How does a small protein grip a surface crowded with positive charge? This site on the bacterial ribonuclease P protein component mixes many arginines with nonpolar side chains across helices, strands and loops. A binder must accommodate both kinds of chemistry while competing with water.

The target sequence is: MNTENEAEDRRLRRTERLLDGRDYRRVSRKGRRLTSRGFVMLVSPSRETETEQGPQAARLGMSASRRVGNAVTRNRVKRQIREWYRAEKHIIPGGKDYVLIVRRPAAGMSSGEIRQMLSRLIDQMSAKSQAGAVSRR

Our 72-residue starting minibinder is: MITEELVDKFKNAFAGFAAYADSQGEEDVDEEEFLKMFKEDYKEEFDKEYVNEDFDALLKELLKKFDEILDE

Structure prediction before any mutation:
Amino acid sequence: MNTENEAEDRRLRRTERLLDGRDYRRVSRKGRRLTSRGFVMLVSPSRETETEQGPQAARLGMSASRRVGNAVTRNRVKRQIREWYRAEKHIIPGGKDYVLIVRRPAAGMSSGEIRQMLSRLIDQMSAKSQAGAVSRR
Amino acid sequence: MITEELVDKFKNAFAGFAAYADSQGEEDVDEEEFLKMFKEDYKEEFDKEYVNEDFDALLKELLKKFDEILDE
């Protein structure tokens, strides 16, 4: 990827972003909350009627408020989240909408720590999903 | 009265609102607009329980404490 393509490649694709305020509200009202050091994640099933072929890739919204740190810090953490998503999308369950909230401890984390804490959220979610599916059968 | 259920809903709603604002290129969260939206979305659920309270004042108190609670 070239410089401009790298910038586009670092940004989530339109189909991978939560763009509609109604979806943010739905995830906020109905989503399950998962926590790791420095992060909170809300997860809800996506609306299956959004595409002709059903739910697509995971869709992500993120938040890093001023309370986390200055703009440089907030943008750094958000950039690391996008890089993590691109690198790990093969293990991030599709058909789901995710809202990821940066908490103050993340401001001091290295890039490796950030990615570890984010991956830990996915591991927790997958374990709960498997347990839930077994219970419902 | 402020319950754990209300606090949890408040935290989740704020997260979603802030994430939406971020997606629109906004760096700061408009707290007054958030309170308006939260009130619209959740007031019906709590109207019966909070009929004798100033719901707006209650939510503003929650917002003042929210950063401390979230960062705990």
């Amino acid at each position: 990827m070239n410089t401009e393509n790298e910038a586009e490649d670092r940004r989530l694709r339109r189909t991978e972003r939560l763009l509609d305020g109604r979806d943010y509200r739905r995830v906020s009202r109905k989503g399950r909350r998962l926590t790791s050091r420095g992060f909170v994640m809300l997860v809800s099933p996506s609306r299956e009627t959004e595409t002709e072929q059903g739910p697509q890739a995971a869709r992500l919204g993120m938040s890093a408020s001023r309370r986390v740190g200055n703009a440089v810090t907030r943008n750094r953490v958000k950039r690391q989240i996008r890089e993590w998503y691109r690198a790990e999308k093969h293990i991030i369950p599709g058909g789901k909408d995710y809202v990821l909230i940066v908490r103050r401890p993340a401001a001091g984390m290295s890039s490796g720590e950030i990615r570890q804490m984010l991956s830990r959220l996915i591991d927790q979610m997958s374990a709960k999903s498997q347990a839930g599916a077994v219970s419902r059968r | 009265m402020i319950t754990e259920e209300l606090v949890d809903k408040f935290k989740n709603a704020f997260a979603g609102f802030a994430a939406y604002a971020d997606s629109q290129g906004e760096e700061d969260v408009d707290e007054e607009e958030f309170l308006k939206m939260f009130k619209e979305d959740y007031k019906e659920e709590f109207d019966k329980e909070y009929v004798n309270e100033d719901f707006d004042a209650l939510l503003k108190e929650l917002l003042k404490k929210f950063d401390e609670i979230l960062d705990e």

Every structure and every effect on binding here comes from a computer prediction, with nothing measured. Each trial is compared with the reference, the best design so far. Replacements are always in the binder, and residues with three-letter names are the target's unless marked otherwise.

## Trial 1: Positions 14 and 27

True or false: replacing phenylalanine 14 with aspartate and glutamate 27 with asparagine changes predicted binding very little. The starting design has no reliable placement on the target, so neither residue has contacts we can assign.

Result: True. The variant's placement is just as uncertain, and the starting design remains the reference.

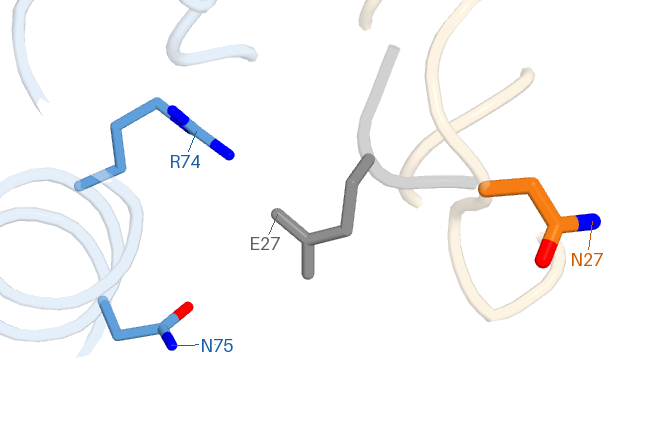
Glutamate 27 (gray) to asparagine (orange), with target Arg74 and Asn75 in blue. In every panel, a dashed line is a polar contact in that particular model; a bond that most other predictions lack is treated as absent in the text.

## Trial 2: Positions 20, 31 and 72

Still without contacts to guide us, we change tyrosine 20 to arginine, glutamate 31 to tyrosine and glutamate 72 to serine. Does this weaken predicted binding?

Result: Yes, it does. No trustworthy pose explains why, although all three replacements make the binder more positive, which may suit this basic surface poorly.

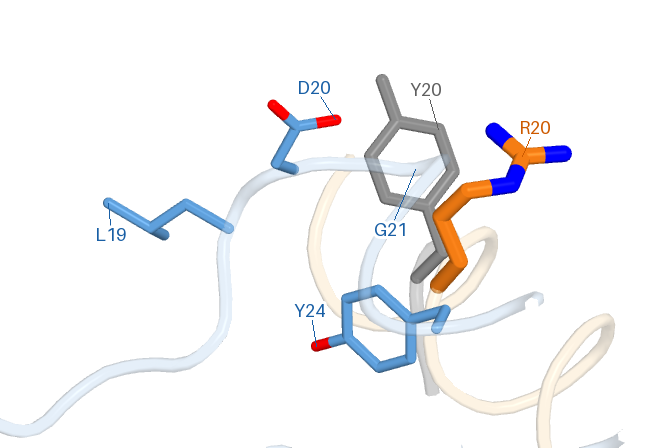
Tyrosine 20 to arginine, with target Leu19, Asp20, Gly21 and Tyr24.

## Trial 3: Positions 16 and 42

Take glycine 16 to alanine in helix 1 and tyrosine 42 to tryptophan in helix 2, neither with established contacts. Does the pair weaken or strengthen modelled binding?

Result: It strengthens modelled binding, and both replacements enter the reference. A definite pose appears, with alanine against Tyr24 and Ser28 and tryptophan against Arg29. Alanine may steady the helix and tryptophan offers a broader ring, but we cannot divide the credit.

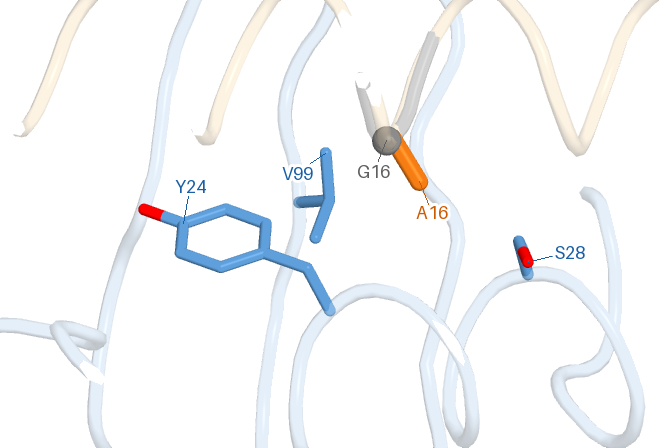
Glycine 16 to alanine, with target Tyr24, Ser28 and Val99.

## Trial 4: Positions 19 and 28

Binder Ala19 rests on Tyr24 and Met62, while binder Asp28, in a loop, forms a salt bridge with Arg66. With alanine 19 to valine and aspartate 28 to phenylalanine, should we expect to keep, gain or lose binding?

Result: Expect a large loss. The pose becomes unreliable. Phenylalanine cannot form the salt bridge, which may be the cause, though valine could contribute.

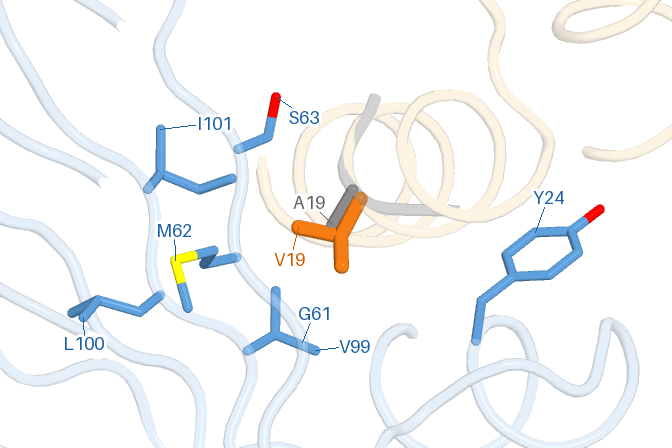
Alanine 19 to valine, with target Tyr24, Met62 and Val99.

## Trial 5: Along helix 1

Binder Ala16 touches Tyr24 and Ser28, binder Tyr20 lies against Asp20, Gly21 and Tyr24, and binder Ser23 grazes Leu18, Leu19 and Tyr24. True or false: changing alanine 16 to tyrosine, tyrosine 20 to arginine and serine 23 to glutamate hardly affects predicted binding.

Result: False; predicted binding deteriorates sharply, leaving no dependable pose. All three positions face Tyr24, so added bulk or charge there plausibly disrupts the fit.

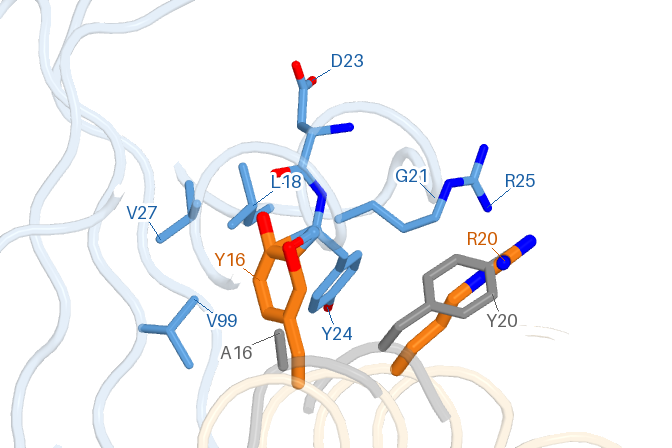
Alanine 16 to tyrosine and tyrosine 20 to arginine, with target Gly21, Tyr24 and Val27.

## Trial 6: Positions 12 and 15

Binder Asn12 touches Ser28 and Leu42 and hydrogen-bonds to Arg33, while binder Ala15 meets Ile101. Does changing asparagine 12 to methionine and alanine 15 to valine weaken computed binding?

Result: Yes, it does. Methionine keeps only Leu42, and valine touches Leu42 and Ile101. Salt bridges form with Arg33 and Arg25, and Arg104 switches partners, but these apparently fail to offset the lost hydrogen bond or the added bulk.

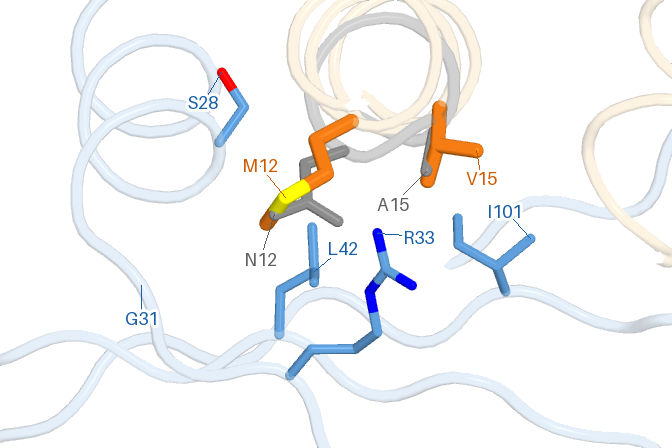
Asparagine 12 to methionine and alanine 15 to valine, with target Arg33, Leu42 and Ile101.

## Trial 7: Positions 19, 28 and 67

Consider alanine 19 to isoleucine, aspartate 28 to glutamate and, in helix 3, aspartate 67 to leucine. The alanine touches Tyr24 and Met62, and the aspartates pair with Arg66 and Arg67 respectively. Does predicted binding weaken or strengthen?

Result: Predicted binding strengthens greatly, and all three join the reference. Isoleucine reaches Leu18, Gly61, Met62 and Val99, glutamate retains Arg66, and leucine lies against Arg67, hydrogen-bonding to it through the backbone. The pose shifts, letting binder Asp8 engage Arg33 and binder Lys9 bond to the Arg29 backbone, while some packing on Tyr24 and Arg25 disappears. The gain may reflect this whole rearrangement.

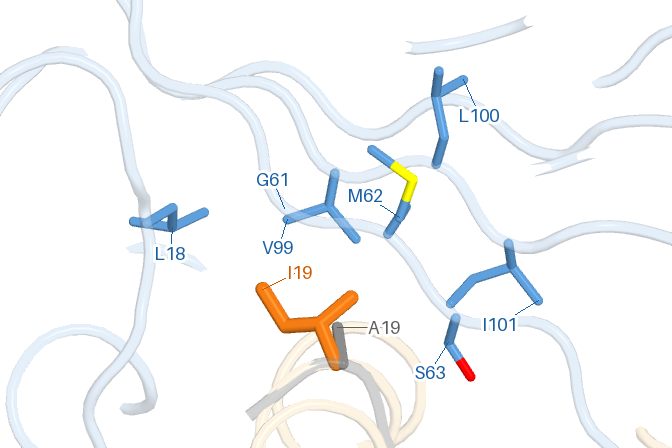
Alanine 19 to isoleucine, with target Leu18, Gly61, Met62 and Val99.

## Trial 8: Positions 8 and 45

Binder Asp8 holds Arg33 by a salt bridge and a backbone hydrogen bond, and binder Glu45, in helix 2, pairs with Arg29. Is aspartate 8 to glutamate with glutamate 45 to glutamine expected to keep, gain or lose binding?

Result: It is predicted to lose binding. Both Arg33 interactions survive, but glutamine finds no steady partner, making the lost Arg29 bridge the likelier cause.

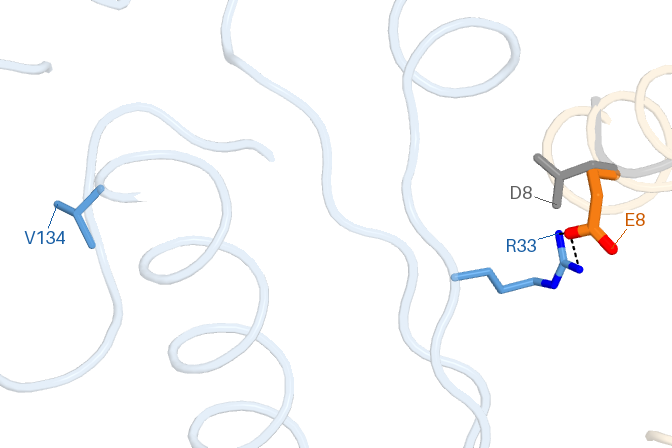
Aspartate 8 to glutamate, with target Arg33 and Val134.

## Trial 9: Positions 27 and 71

The binder's loop residue Glu27 forms salt bridges with Arg66 and Arg74, and binder Asp71 forms one with Arg67. True or false: glutamate 27 to tryptophan with aspartate 71 to glutamate leaves modelled binding nearly unchanged.

Result: False; modelled binding falls steeply, and the placement becomes uncertain. Exchanging an acid beside two arginines for a bulky neutral ring is a plausible cause.

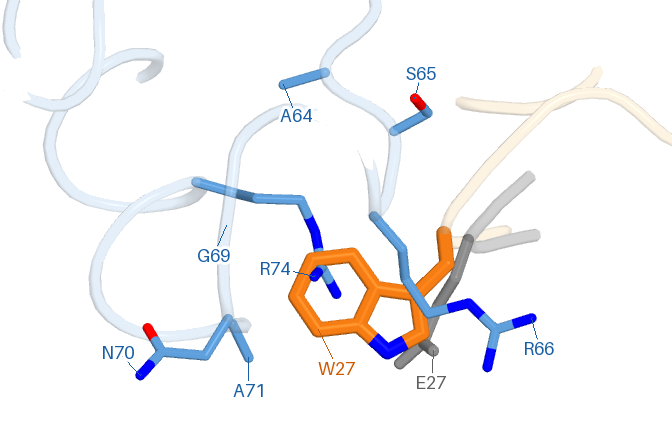
Glutamate 27 to tryptophan, overlaid on the earlier pose, with target Arg66 and Arg74.

## Trial 10: Positions 19 and 71

Now aspartate 71 to glutamate accompanies isoleucine 19 to methionine. The aspartate pairs with Arg67, and the isoleucine contacts Leu18, Gly61, Met62 and Val99. Does this weaken predicted binding?

Result: No, predicted binding looks unaffected, and the reference stands. Methionine keeps those contacts except Leu18, and glutamate still pairs with Arg67. This tolerance points toward tryptophan as the previous trial's problem.

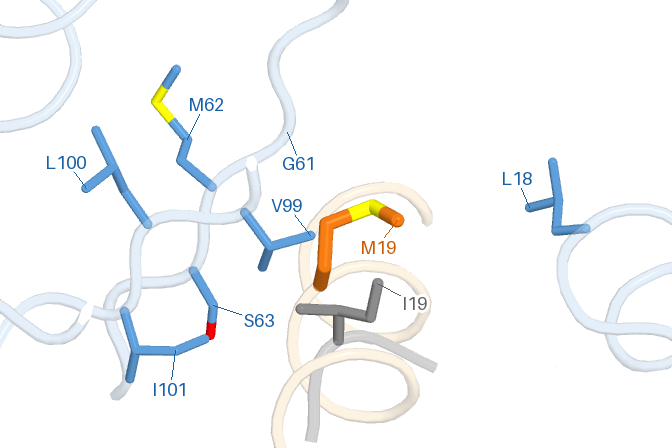
Isoleucine 19 to methionine, with target Leu18, Gly61, Met62 and Val99.

## Trial 11: Positions 12 and 72

Binder Asn12 now hydrogen-bonds to Arg33 and the backbones of Ser28 and Gly31, while binder Glu72 brushes Arg103 and Pro105. Do asparagine 12 to arginine and glutamate 72 to arginine weaken or strengthen computed binding?

Result: They weaken computed binding severely, and no convincing pose remains. Arginine probably cannot reproduce asparagine's compact network, and both replacements bring positive charge near target arginines.

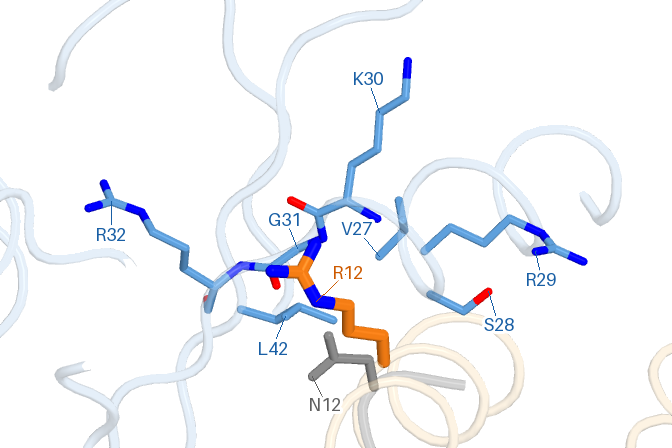
Asparagine 12 to arginine, overlaid on the earlier pose, with target Ser28, Gly31 and Leu42.

## Trial 12: Positions 17 and 20

Binder Phe17 only skims Tyr24, and binder Tyr20 leans on Asp20. With phenylalanine 17 to glutamate and tyrosine 20 to phenylalanine, would you expect binding to be kept, gained or lost?

Result: A heavy loss is predicted, with no reliable placement. These sparse contacts do not explain it; perhaps the ring at position 17 supports the binder's own fold.

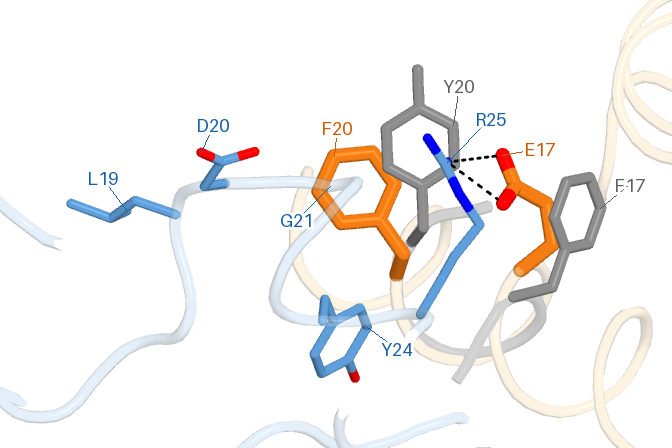
Tyrosine 20 to phenylalanine and phenylalanine 17 to glutamate, with target Asp20 and Tyr24.

## Trial 13: Two isoleucines

Binder Ile19 sits against Leu18, Gly61, Met62 and Val99. Binder Ile69 touches Arg137 and bonds through its backbone to Arg103. True or false: isoleucine 19 to alanine with isoleucine 69 to phenylalanine makes little predicted difference.

Result: False; predicted binding improves, and both enter the reference. Phenylalanine keeps the backbone bond and lies against Thr35 and Arg103. Alanine meets Tyr24, Met62 and Val99, while binder positions 15, 16 and 20 gain packing and a few other helix 1 contacts lapse. The ring, a resettled helix or both may be responsible.

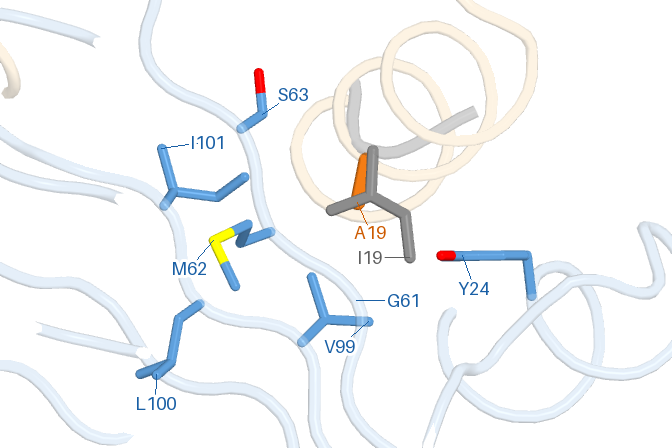
Isoleucine 19 to alanine, with target Tyr24, Met62 and Val99.

## Trial 14: Along helix 3

Binder Leu67 rests on Arg67, and binder Asp71 now bridges both Arg67 and Arg104. Does changing leucine 67 to alanine and aspartate 71 to glutamate weaken modelled binding?

Result: Yes, greatly. Both still contact Arg67, but the Arg104 bridge disappears, as do helix 1 hydrogen bonds to Arg29 and Gly31. Glutamate is tolerated in trial 10, so either its length matters once Arg104 is engaged or losing leucine's bulk may be costly.

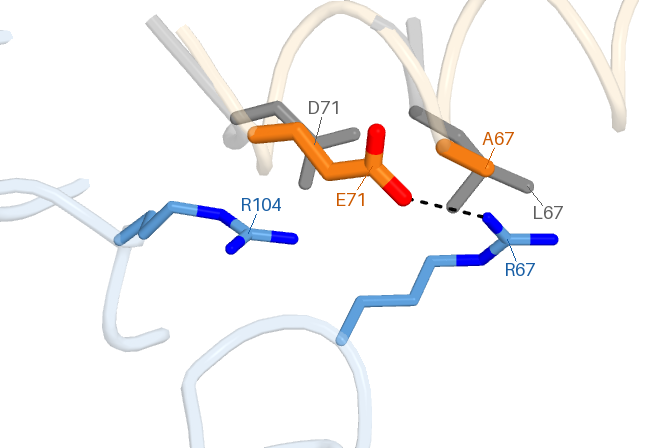
Aspartate 71 to glutamate and leucine 67 to alanine, with target Arg67 and Arg104.

## Trial 15: Positions 23, 69 and 70

Take serine 23 to asparagine, phenylalanine 69 to tyrosine and leucine 70 to asparagine. The serine touches Tyr24, the phenylalanine Thr35 and Arg103, and the leucine Ile101, Arg103 and the Arg104 backbone. Does predicted binding weaken or strengthen?

Result: Predicted binding weakens sharply. Tyrosine makes no lasting contact, both asparagines merely graze the target, and helix 1 loses contacts with Arg29 and Arg33. The more polar pair in helix 3 probably undoes a nonpolar anchor.

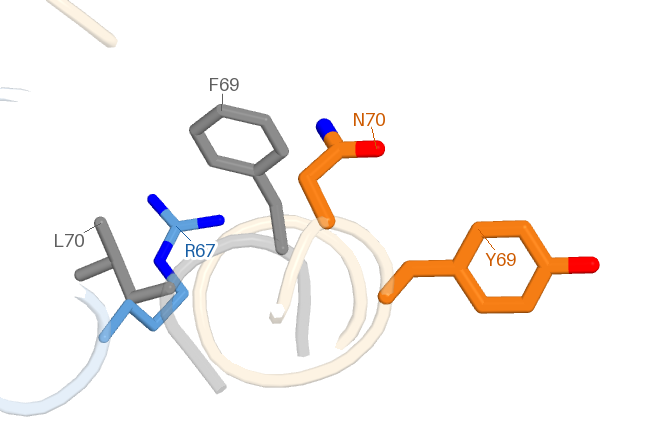
Leucine 70 to asparagine and phenylalanine 69 to tyrosine, with target Arg67 and the old binder overlaid on the new pose.

## Trial 16: Positions 19 and 28

Binder Ala19 faces Tyr24, Met62 and Val99, and binder Glu28 pairs with Arg66. Should alanine 19 to glutamate with glutamate 28 to glutamine keep, gain or lose predicted binding?

Result: A large loss is expected, and the pose is no longer clear. Net charge is unchanged, but moving an acid from an arginine partner to a nonpolar patch is probably costly.

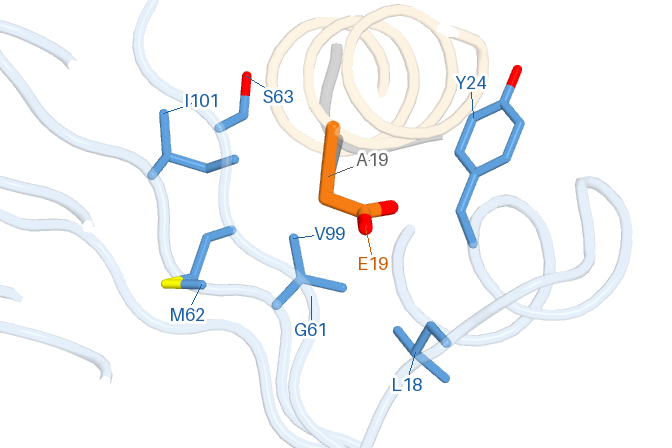
Alanine 19 to glutamate, with target Tyr24, Met62 and Val99.

## Trial 17: Positions 8, 15 and 24

Binder Asp8 pairs with Arg33, binder Ala15 touches Leu42 and Ile101, and binder Gln24 brushes Leu19. True or false: aspartate 8 to histidine, alanine 15 to serine and glutamine 24 to leucine together change computed binding very little.

Result: True, so the reference stays. Histidine hydrogen-bonds to Arg33, perhaps compensating for the salt bridge. Serine preserves alanine's contacts, and leucine has no steady partner.

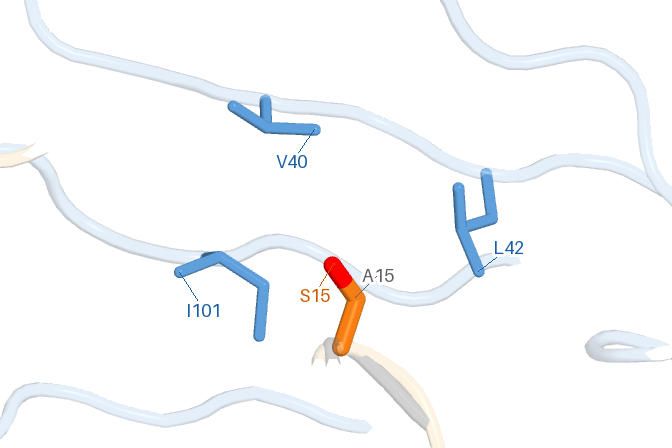
Alanine 15 to serine, with target Val40, Leu42 and Ile101.

## Trial 18: Positions 23 and 53

Binder Ser23 touches Tyr24, while binder Glu53, in a loop, has no regular target contact. Does serine 23 to methionine with glutamate 53 to alanine weaken predicted binding?

Result: No, predicted binding holds steady, and the reference is unchanged. Methionine meets Leu19 instead of Tyr24, seemingly an even trade. New polar contacts with Ala64 and Arg74 bring no evident gain.

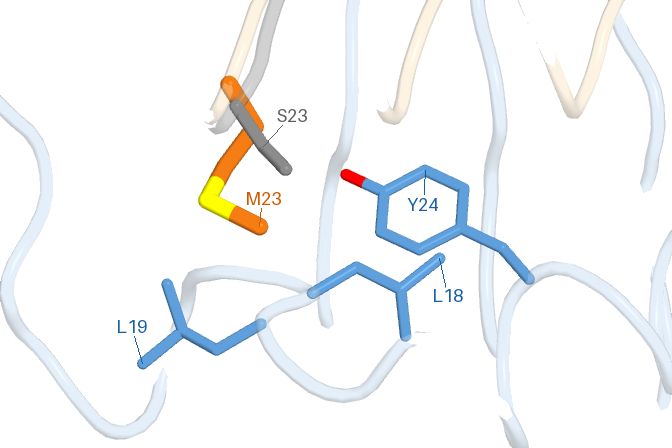
Serine 23 to methionine, with target Leu18, Leu19 and Tyr24.

## What does this target want?

The best design comes from trial 13 and is predicted to bind far better than the start. It carries glycine 16 to alanine, aspartate 28 to glutamate, tyrosine 42 to tryptophan, aspartate 67 to leucine and isoleucine 69 to phenylalanine, with position 19 back at alanine.

Its sequence is: MITEELVDKFKNAFAAFAAYADSQGEEEVDEEEFLKMFKEDWKEEFDKEYVNEDFDALLKELLKKFLEFLDE

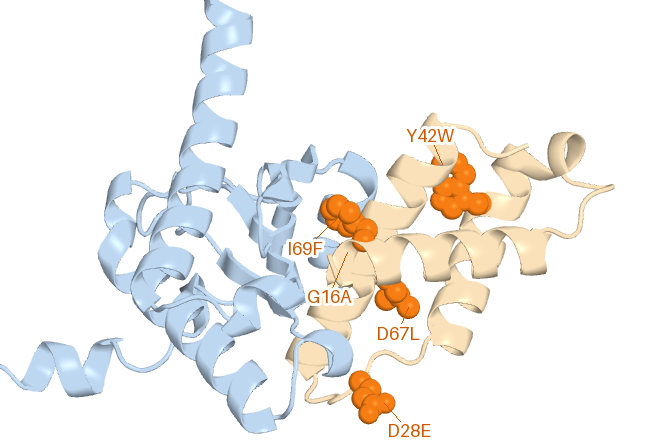
The final complex, with the target pale blue, the binder pale orange and side chains that differ from the start as orange spheres.

Because the replacements come in groups, preferences at single positions remain inferences. On binder helix 1, the predictions favor asparagine at 12 for hydrogen bonding, small residues at 15 and 16, and retained aromatics at 17 and 20. Position 19 suits a nonpolar side chain against Met62 and Val99, with alanine, isoleucine and methionine each accommodated in some setting. On helix 3, they favor leucine at 67 against Arg67, phenylalanine at 69 against Thr35 and Arg103, and leucine at 70 against Ile101.

Around this packing, the predictions favor binder acids: at 27 and 28 near Arg66 and Arg74, at 22 beside Lys78, probably at 45, and aspartate at 71 between Arg67 and Arg104. A hydrogen-bonding partner for Arg33 appears sufficient at 8. They argue against adding arginines, crowding positions 15 and 16, putting charge at 19, or making 69 and 70 more polar.